Changes to an antibody Fv modelled against a cupin domain-containing protein

The target was a cupin domain-containing protein from Campylobacterales: MNIFENLNIPKVGENFEALYEKDGILIERIISSDTPDIKEYSQPYDEWLVLLKGEATLEINHEMILLEVGDTKLIKKDTPHKVISTKKGTIWLCIHLKNR

The starting heavy and light variable domains, each numbered sequentially along its chain, were: VH: QVQLKQSGPGLVQPSQSLSITCTVSGFSLTGAGVHWVRQSPGKGLEWLGVIWSDGNKNYNTPFTSRLSINKDNSKSQVFFKMNSLQSNDTAIYYCARGGDSGDPSMHYWGQGTLVTVSA VL: DILLTQSPVILSVSPGERVSFSCRASQSVVVVLHWYQQRTNGSPRLLIKYAKKSVDGIPSRFSGSGSGTDFTLSINSVESEDIADYYCQQAFKYPFTFGAGTKLELK

In silico complex, binder last:
Amino acid sequence: MNIFENLNIPKVGENFEALYEKDGILIERIISSDTPDIKEYSQPYDEWLVLLKGEATLEINHEMILLEVGDTKLIKKDTPHKVISTKKGTIWLCIHLKNR
Amino acid sequence: QVQLKQSGPGLVQPSQSLSITCTVSGFSLTGAGVHWVRQSPGKGLEWLGVIWSDGNKNYNTPFTSRLSINKDNSKSQVFFKMNSLQSNDTAIYYCARGGDSGDPSMHYWGQGTLVTVSA
Amino acid sequence: DILLTQSPVILSVSPGERVSFSCRASQSVVVVLHWYQQRTNGSPRLLIKYAKKSVDGIPSRFSGSGSGTDFTLSINSVESEDIADYYCQQAFKYPFTFGAGTKLELK
């Protein structure tokens, strides 16, 4: 599978596709529209992400964080965060480190 | 129904402290941040600071040495204190609730407290 | 600090006309720009959040557009109750800042 191929860009929000899930690790490809829902997410586990294509702005810990291609971010468990803005077709790789 | 009701003095002597209490209802202080904004003819609307739902704070830089924002979640009260007032601190002071989940847009505003710093 | 420049200072229009308010930021705020209305003797009232998103209880004649540095608030058919001052505010970077406002008045 090529992570840059077979993209289904959603009209609103994000599209989530599991690439790998085993032993408490979930690896997802996330494809964003240009119209994020600006919804709060908070997970009971750590998430690590990298932006592979496009551009995004997150709000984490009451601060706006601009992500460009190649930027990474670790979001610790129980940390509220929101996707504020994305360019159409932005591709994220996200690794969920769920408890075992 | 979300409401923010402000109490505090209208007239303050130079070099004294200003204290305003913002009593909130219709929401929990653990669910939204409360911002403080003042409005004067000379400077218009000026953001002073915020206490977030988690208790973290941010202050506008010129005010960091003399402004303190605190809250009591169980009493639904936010406390604004500013020291060393001078005449150019004369303004209407507002508390305002941010949106749900830390949204920094100010959805609900208090009635305002006119603070006059006498000469 | 991010400076917000609103223009014009005063808008004079007749009821039923379309009106637009301009807000320009000294650097990009992406979409983190909010619009407020303030009537005489009233507290500010949130009209539009995140440049273009609607706010519950606000009449549909209010709309917003823009991103980056240039933003517009529009009223598609002005009513007498819309006589007020209008402010933009950015919440992209601390400290949050407001524009100086545009006064809307009827001819």

Every structure and outcome here came from prediction, and none was measured in a laboratory.

The first variant combined heavy S101K with light Y50D. Heavy Ser101, in CDR-H3, had hydrogen bonded through its backbone to the target's Lys82, while light Tyr50, in CDR-L2, had rested on the target's Ile38 and Ile84. The pair ranked far worse than the starting design. The model could not place the antibody reliably, so there were no new contacts to read. A lysine near Lys82 might have been repelled, and an aspartate would make poor cover for isoleucines, but either change could have been responsible.

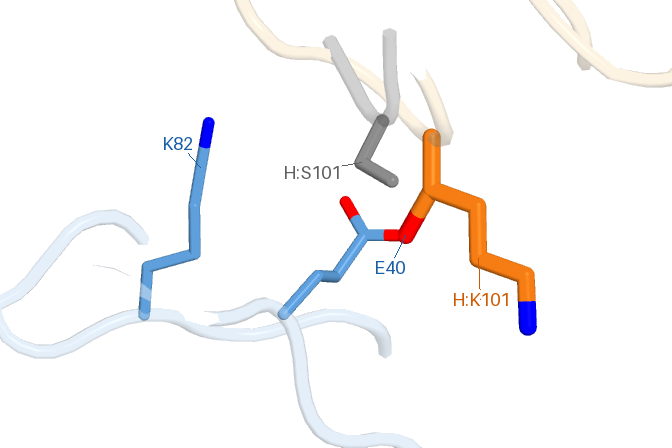
Heavy S101K near target Glu40 and Lys82, with the old side chain in gray, the new one in orange and the target's residues in blue. Dashes in these pictures mark polar contacts in a single prediction; the description keeps to bonds found in a majority of the models.

Next came heavy D54Y/D103T with light F92I/Y94F. Heavy Asp54, in CDR-H2, had packed against and hydrogen bonded to the target's His62, and heavy Asp103 had only grazed Lys82. In CDR-L3, light Phe92 had lain on the target's Met64, and light Tyr94 had bonded to the His62 backbone while leaning on Glu63. This variant also ranked far worse, and its binding mode was uncertain. Losing the Asp54 carboxylate and the Tyr94 hydroxyl together plausibly left the target's His62 loop short of polar partners.

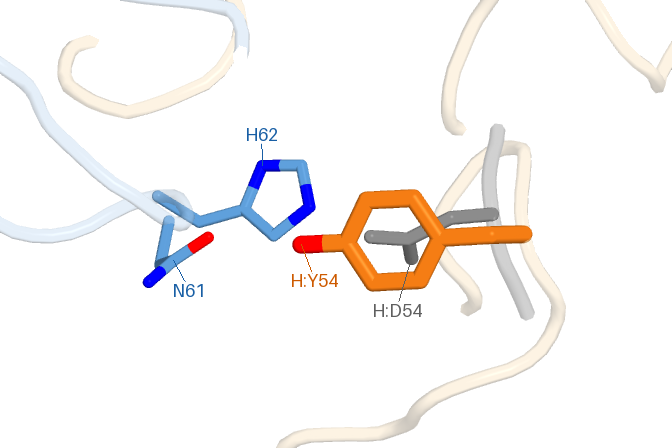
Heavy D54Y beside target Asn61 and His62, with the variant laid onto the earlier design's pose.

Heavy N56Q/N58Y altered two CDR-H2 asparagines, of which Asn56 had just brushed the target's His62 and Asn58 had made no consistent contact. The result ranked better and became the current lead. Gln56 now hydrogen bonded to the target's Asn61 and packed on His62. Tyr58 lay against His62 and Glu63, bonding to Glu63 and to the Asn61 backbone, and elsewhere heavy Gly102 gained a backbone hydrogen bond to the target's Lys82. The longer side chains probably reached a polar surface that the asparagines had fallen short of, although their separate shares were unknown. Both were carried forward.

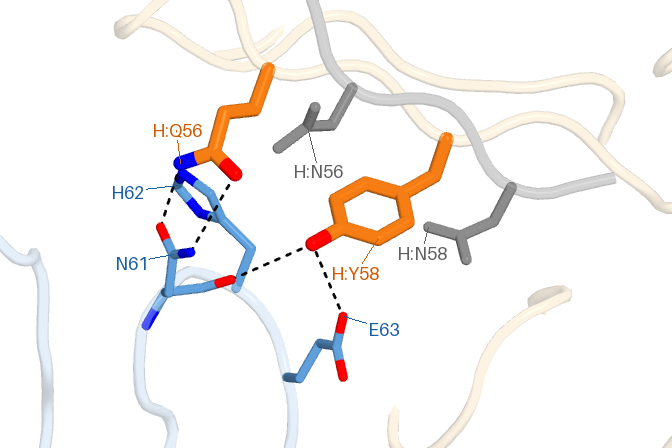
Heavy N56Q/N58Y with target Asn61, His62 and Glu63.

Heavy W52H replaced a CDR-H2 tryptophan that had packed against the target's His62. The ranking stayed about the same. The histidine met the same residue, suggesting that a smaller aromatic ring could serve here, and the current lead kept its tryptophan.

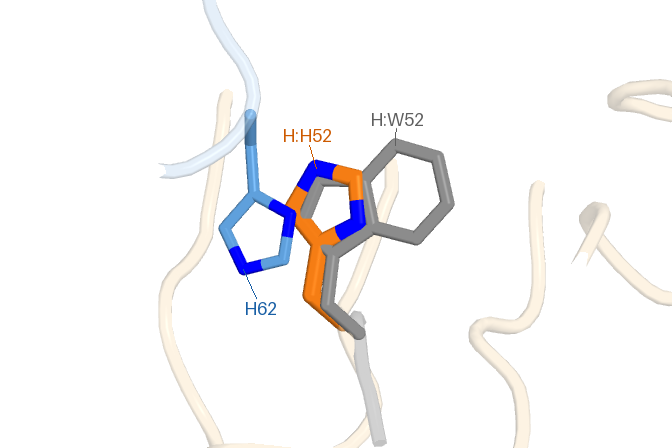
Heavy W52H next to target His62.

In heavy S105G/M106F, both changes fell late in CDR-H3, where neither Ser105 nor Met106 had touched the target steadily. This variant ranked level with the current lead and was not kept. The new residues also stayed clear of the target. Heavy Gly102 lost its bond to Lys82 and light Phe92 lost a contact it had by then with the target's Leu66, at no evident cost.

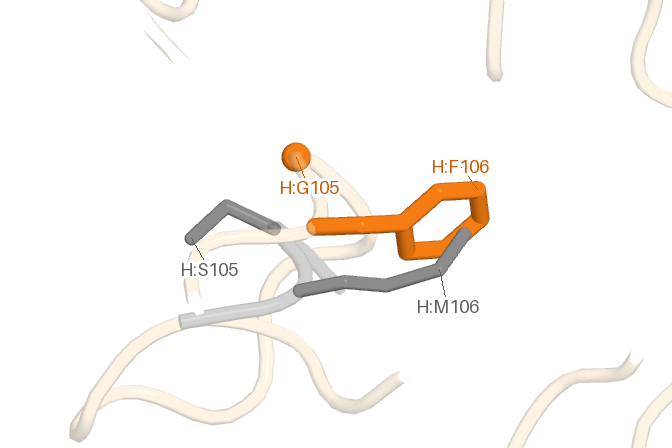
Heavy S105G/M106F, with no target residue close enough to be drawn.

Heavy M106F was then tried alone, replacing the same methionine outside the interface. Again the ranking was essentially unchanged. The phenylalanine found no partner on the target, and the Gly102 bond to Lys82 disappeared once more, so that bond seemed dispensable in this setting. Met106 stayed.

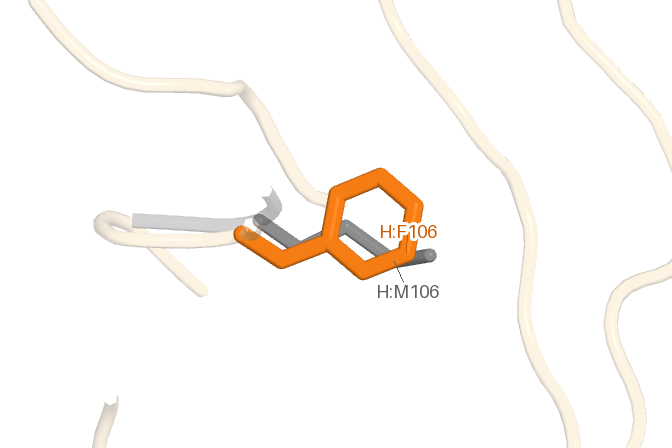
Heavy M106F, with no target residue near enough to show.

The following variant joined heavy Y58F/D103Y to light V30T/F92L. Heavy Tyr58 had been engaging the target's Asn61, His62 and Glu63, and light Phe92 had covered Met64 and Leu66. Heavy Asp103 had been marginally in touch with Lys82, as had light Val30, in CDR-L1, with Thr57 and Ser85. Together the changes ranked far worse, leaving no dependable model of the complex. Phenylalanine lacks the hydroxyl that lets tyrosine hydrogen bond, and leucine offers less flat surface than phenylalanine. Either loss might have mattered, as might the added bulk at heavy position 103.

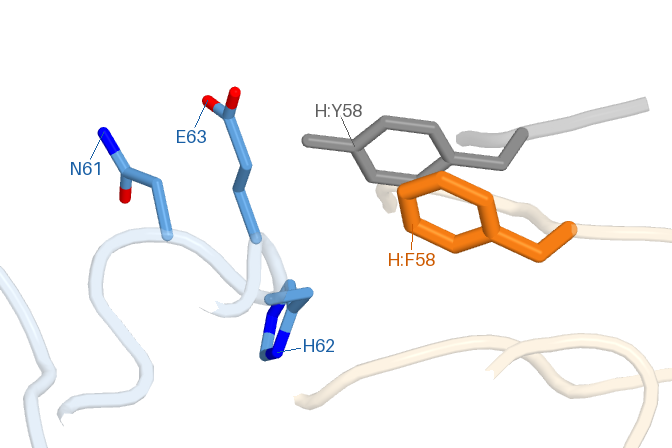
Heavy Y58F with target Asn61, His62 and Glu63.

Heavy S101D/G102R/P104V was paired with light F92W. The backbones of heavy Ser101 and Gly102 had bonded to the target's Lys82, with Ser101 also packing on Glu40. Heavy Pro104 had skimmed Glu59 and Lys82, and light Phe92 had sat on Met64 and Leu66. Against the current lead, this ranked far worse. No pose could be trusted, so the cause remained open. An aspartate near Glu40 could have been repelled, and replacing both a glycine and a proline could have reshaped CDR-H3.

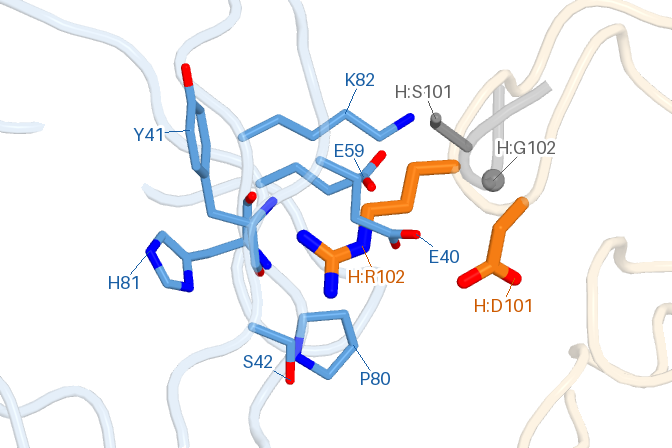
Heavy S101D/G102R laid onto the earlier design's pose, near target residues including Glu40, Glu59 and Lys82.

Light K53R exchanged one basic residue for another in CDR-L2, where the lysine had packed against the target's Ile38. It ranked better, and the current lead took on the arginine. Arg53 kept the Ile38 contact and added a hydrogen bond to the backbone of the target's Pro36. With the charge unchanged, the gain probably came from the reach and shape of the guanidinium group, which is well suited to an exposed loop carbonyl. Since this change came alone, the credit was its own.

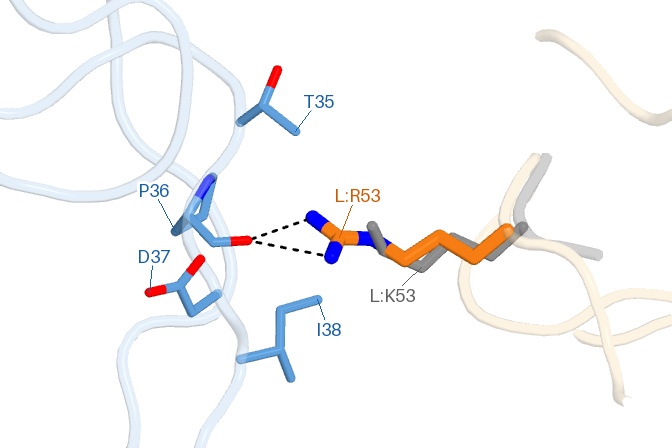
Light K53R beside target Thr35, Pro36, Asp37 and Ile38.

Another variant put heavy P104V together with light V32P. Heavy Pro104 had made only glancing contact with the target's Lys82, whereas light Val32, in CDR-L1, had packed on Met64. The combination ranked far worse. Val104 scarcely reached the target's Glu59, and Pro32 touched both Met64 and Ile84, but the antibody had shifted on the target. Removing a proline from one loop and adding one to another may have disturbed their shapes, and the extra hydrophobic contact did not compensate.

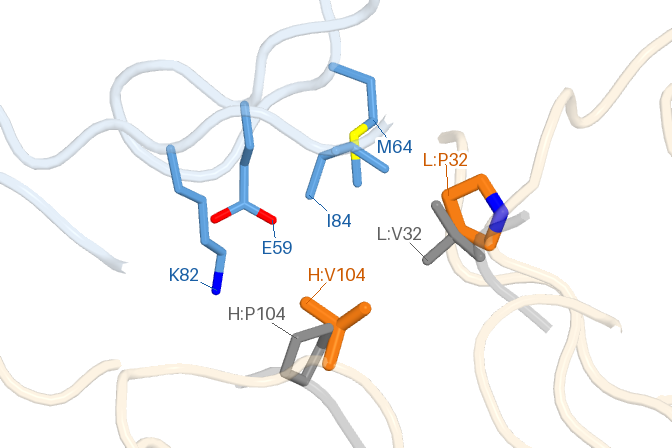
Heavy P104V and light V32P among target Glu59, Met64, Lys82 and Ile84.

Heavy D100E/P104R with light V31I/A91G involved residues that had all been peripheral. Heavy Asp100 had held no stable contact, and heavy Pro104 had grazed the target's Lys82. Light Val31 had brushed Ile84 and Ser85, and light Ala91 had brushed Met64. This set ranked better, and all four changes passed into the current lead. Arg104 formed a salt bridge with the target's Glu59, packed on Glu59 and Met64, and hydrogen bonded to the His62 backbone. Ile31 settled onto Ile84 and Ser85, and heavy Tyr58 picked up packing on His62. Glu100 lay at the fringe of the target's Ile38, Lys39 and Glu40, while Gly91 remained marginal to Met64. Arginine suited a spot offering a carboxylate, a backbone partner and a hydrophobic neighbour, and isoleucine probably filled space that valine had left. Those were the likeliest contributors, though neither was tested alone.

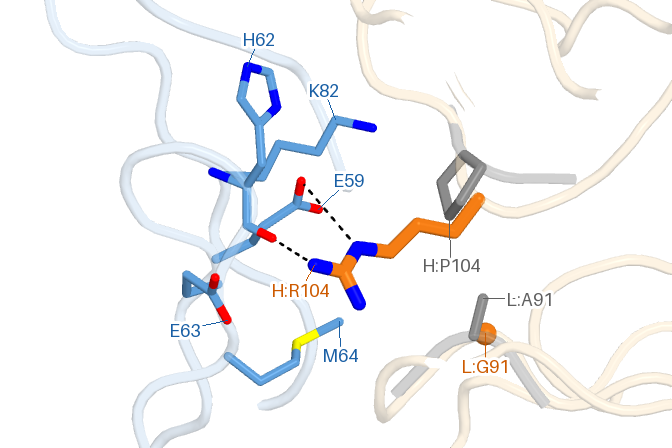
Heavy P104R and light A91G with target Glu59, His62, Glu63, Met64 and Lys82.

Heavy G102R, by itself, put a long side chain on the glycine whose backbone had bonded to the target's Lys82. The variant ranked far worse. Yet the arginine preserved that bond, packed on the target's Glu40 and formed a salt bridge with it, so the contacts did not explain the result. CDR-H3 may have needed the conformational freedom or small size of glycine here, which would also fit the earlier variant containing G102R.

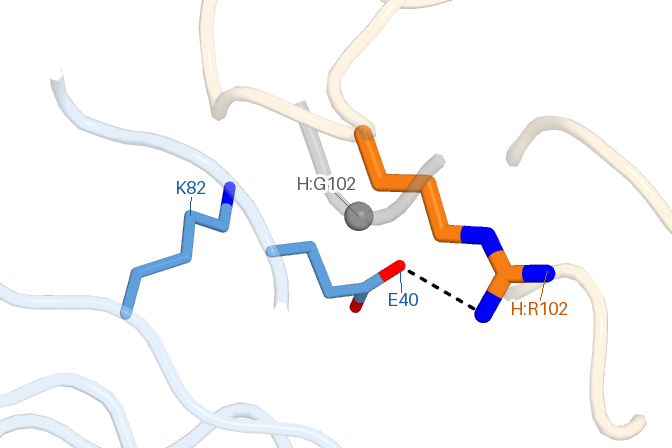
Heavy G102R with target Glu40 and Lys82.

Heavy S101T was combined with light I31Q/F92S/Y94L. In the current lead, heavy Ser101 had hydrogen bonded to the target's Glu40. Light Ile31 had packed on Ile84 and Ser85, Phe92 had covered Met64 and Leu66, and Tyr94 had bonded to the His62 backbone. These changes ranked far worse. Thr101 bonded through its backbone to Lys82 instead, Gln31 only skirted Asp34 and Ser85, Ser92 hardly met Met64, and Leu94 had no lasting contact. Heavy Tyr58 also came away from His62 and Glu63. Light Tyr50 gained packing on Ile84 and light Arg53 on Thr35, but this apparently could not offset the losses, which included putting polar side chains over a hydrophobic patch.

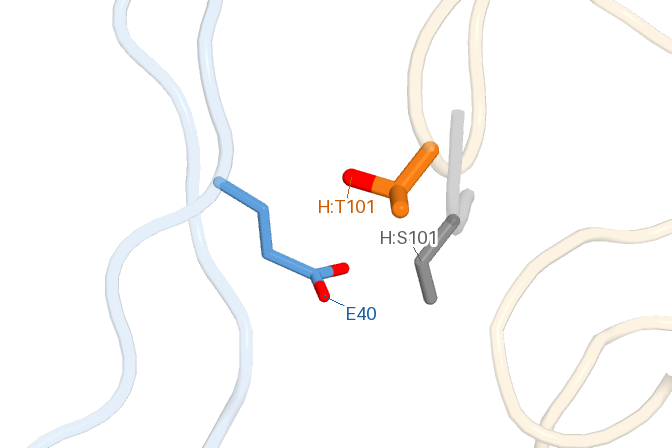
Heavy S101T near target Glu40.

Heavy Q56D/E100D with light I31V/R53K returned three positions to their starting residues and introduced an acid at heavy position 56. Heavy Gln56 had engaged the target's Asn61 and His62, and Glu100 had lain loosely by Ile38, Lys39 and Glu40. Light Ile31 had packed on Ile84 and Ser85, while Arg53 had contacted Ile38 and the Pro36 backbone. The outcome was a far worse ranking. Asp56 kept His62 but lost the Asn61 bond, and Asp100 made a salt bridge to Lys82 while coming close to the like-charged Glu40. Val31 retained only Ile84, Lys53 stayed on Ile38 but bonded to the Asp37 backbone, and heavy Tyr58 lost its packing on His62. Every replacement was shorter, so several modest losses of fit may have added up.

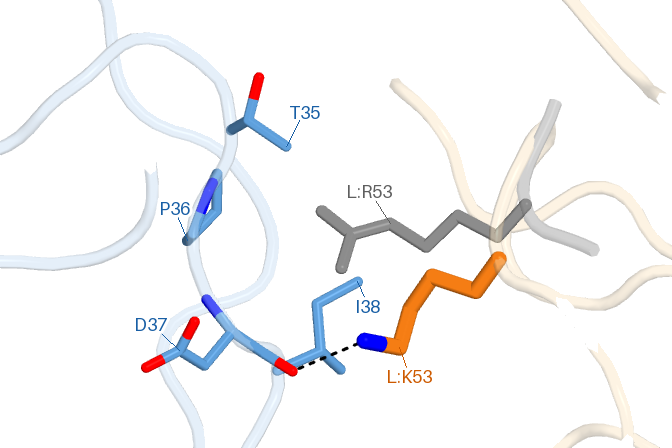
Light R53K beside target Thr35, Pro36, Asp37 and Ile38.

Heavy S101A/R104P came with light Y50R/R53H. Heavy Ser101 had bonded to the target's Glu40, and Arg104 had held Glu59, Met64 and the His62 backbone. Light Tyr50 and Arg53 had both packed on Ile38, with Arg53 also bonding to the Pro36 backbone. This variant ranked far worse than the current lead. Pro104 packed on Met64 and Ile84 but could offer no salt bridge. Ala101 and Arg50 were barely within reach of Ile38, Arg50 also grazed Ile84, and His53 had no steady partner. Heavy Tyr58 regained its Asn61 backbone bond but stopped packing on Glu63, while light Ile31 left Ile84 and Phe92 left Leu66. The weakening was too widespread to assign to one change.

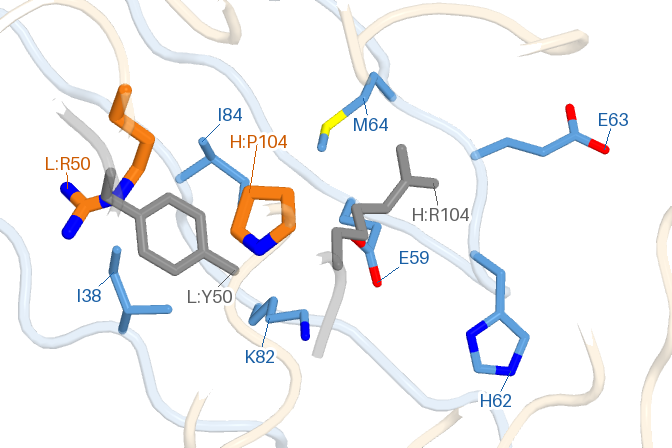
Heavy R104P and light Y50R with target residues including Ile38, Glu59, His62, Met64 and Ile84.

Heavy R104N with light Y94S replaced two residues that had each hydrogen bonded to the target's His62 backbone, the arginine also pairing with Glu59 and packing on Met64. The pair ranked far worse. Asn104 only brushed Glu59 and Met64, Ser94 made no consistent contact, and heavy Tyr58 lost its hold on Glu63. Both replacements were polar but probably too short to span the gap, and asparagine had no charge to offer Glu59.

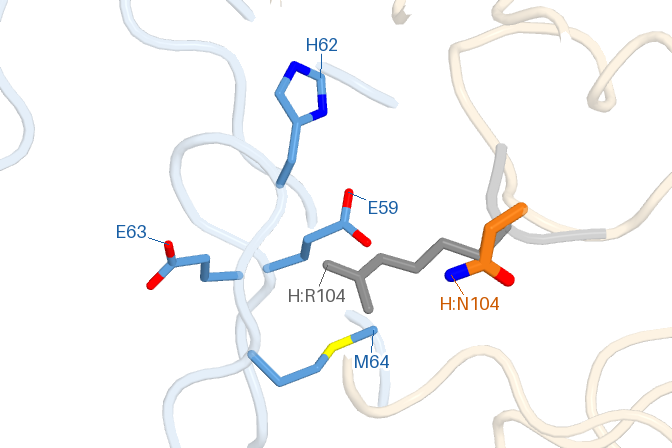
Heavy R104N with target Glu59, His62, Glu63 and Met64.

The best design overall carried heavy N56Q/N58Y/D100E/P104R and light V31I/K53R/A91G. It ranked far better than the start, and its interface was predicted with confidence.

Its sequence was: VH: QVQLKQSGPGLVQPSQSLSITCTVSGFSLTGAGVHWVRQSPGKGLEWLGVIWSDGQKYYNTPFTSRLSINKDNSKSQVFFKMNSLQSNDTAIYYCARGGESGDRSMHYWGQGTLVTVSA VL: DILLTQSPVILSVSPGERVSFSCRASQSVVIVLHWYQQRTNGSPRLLIKYAKRSVDGIPSRFSGSGSGTDFTLSINSVESEDIADYYCQQGFKYPFTFGAGTKLELK

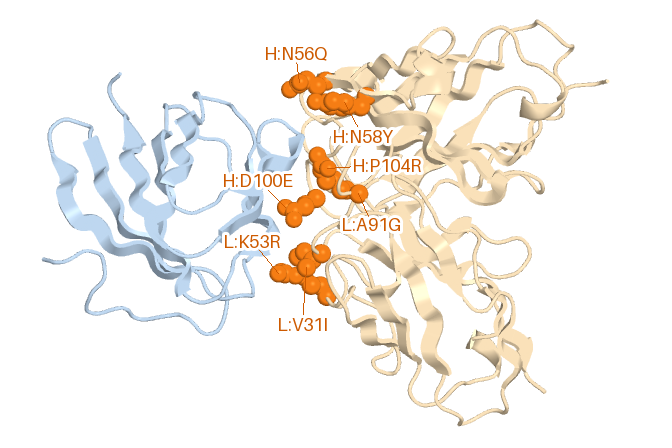
The whole final complex, with the target in pale blue, the binder in pale orange and the side chains that differ from the start as orange spheres.

The predictions favored surrounding the target's Asn61, His62 and Glu63 with rings and hydrogen-bonding side chains that could reach them: heavy Asp54, Gln56 and Tyr58, light Tyr94, and either tryptophan or histidine at heavy 52. The best design used a long, basic residue at heavy 104 for the target's Glu59, and a small hydroxyl at heavy 101 for Glu40. The target's Met64, Leu66, Ile84 and Ile38 were covered by hydrophobic or aromatic side chains at light 31, 32, 50 and 92. Arginine was preferred to lysine at light 53, beside the Pro36 backbone, while the changes tried at heavy 105 and 106 made little difference.

The clearest thing to avoid was arginine in place of heavy Gly102, despite its modelled salt bridge. The predictions also went against variants that shortened the polar contacts, put polar or charged groups on the hydrophobic surfaces, or introduced proline at light 32, although those changes were only seen in combination with others.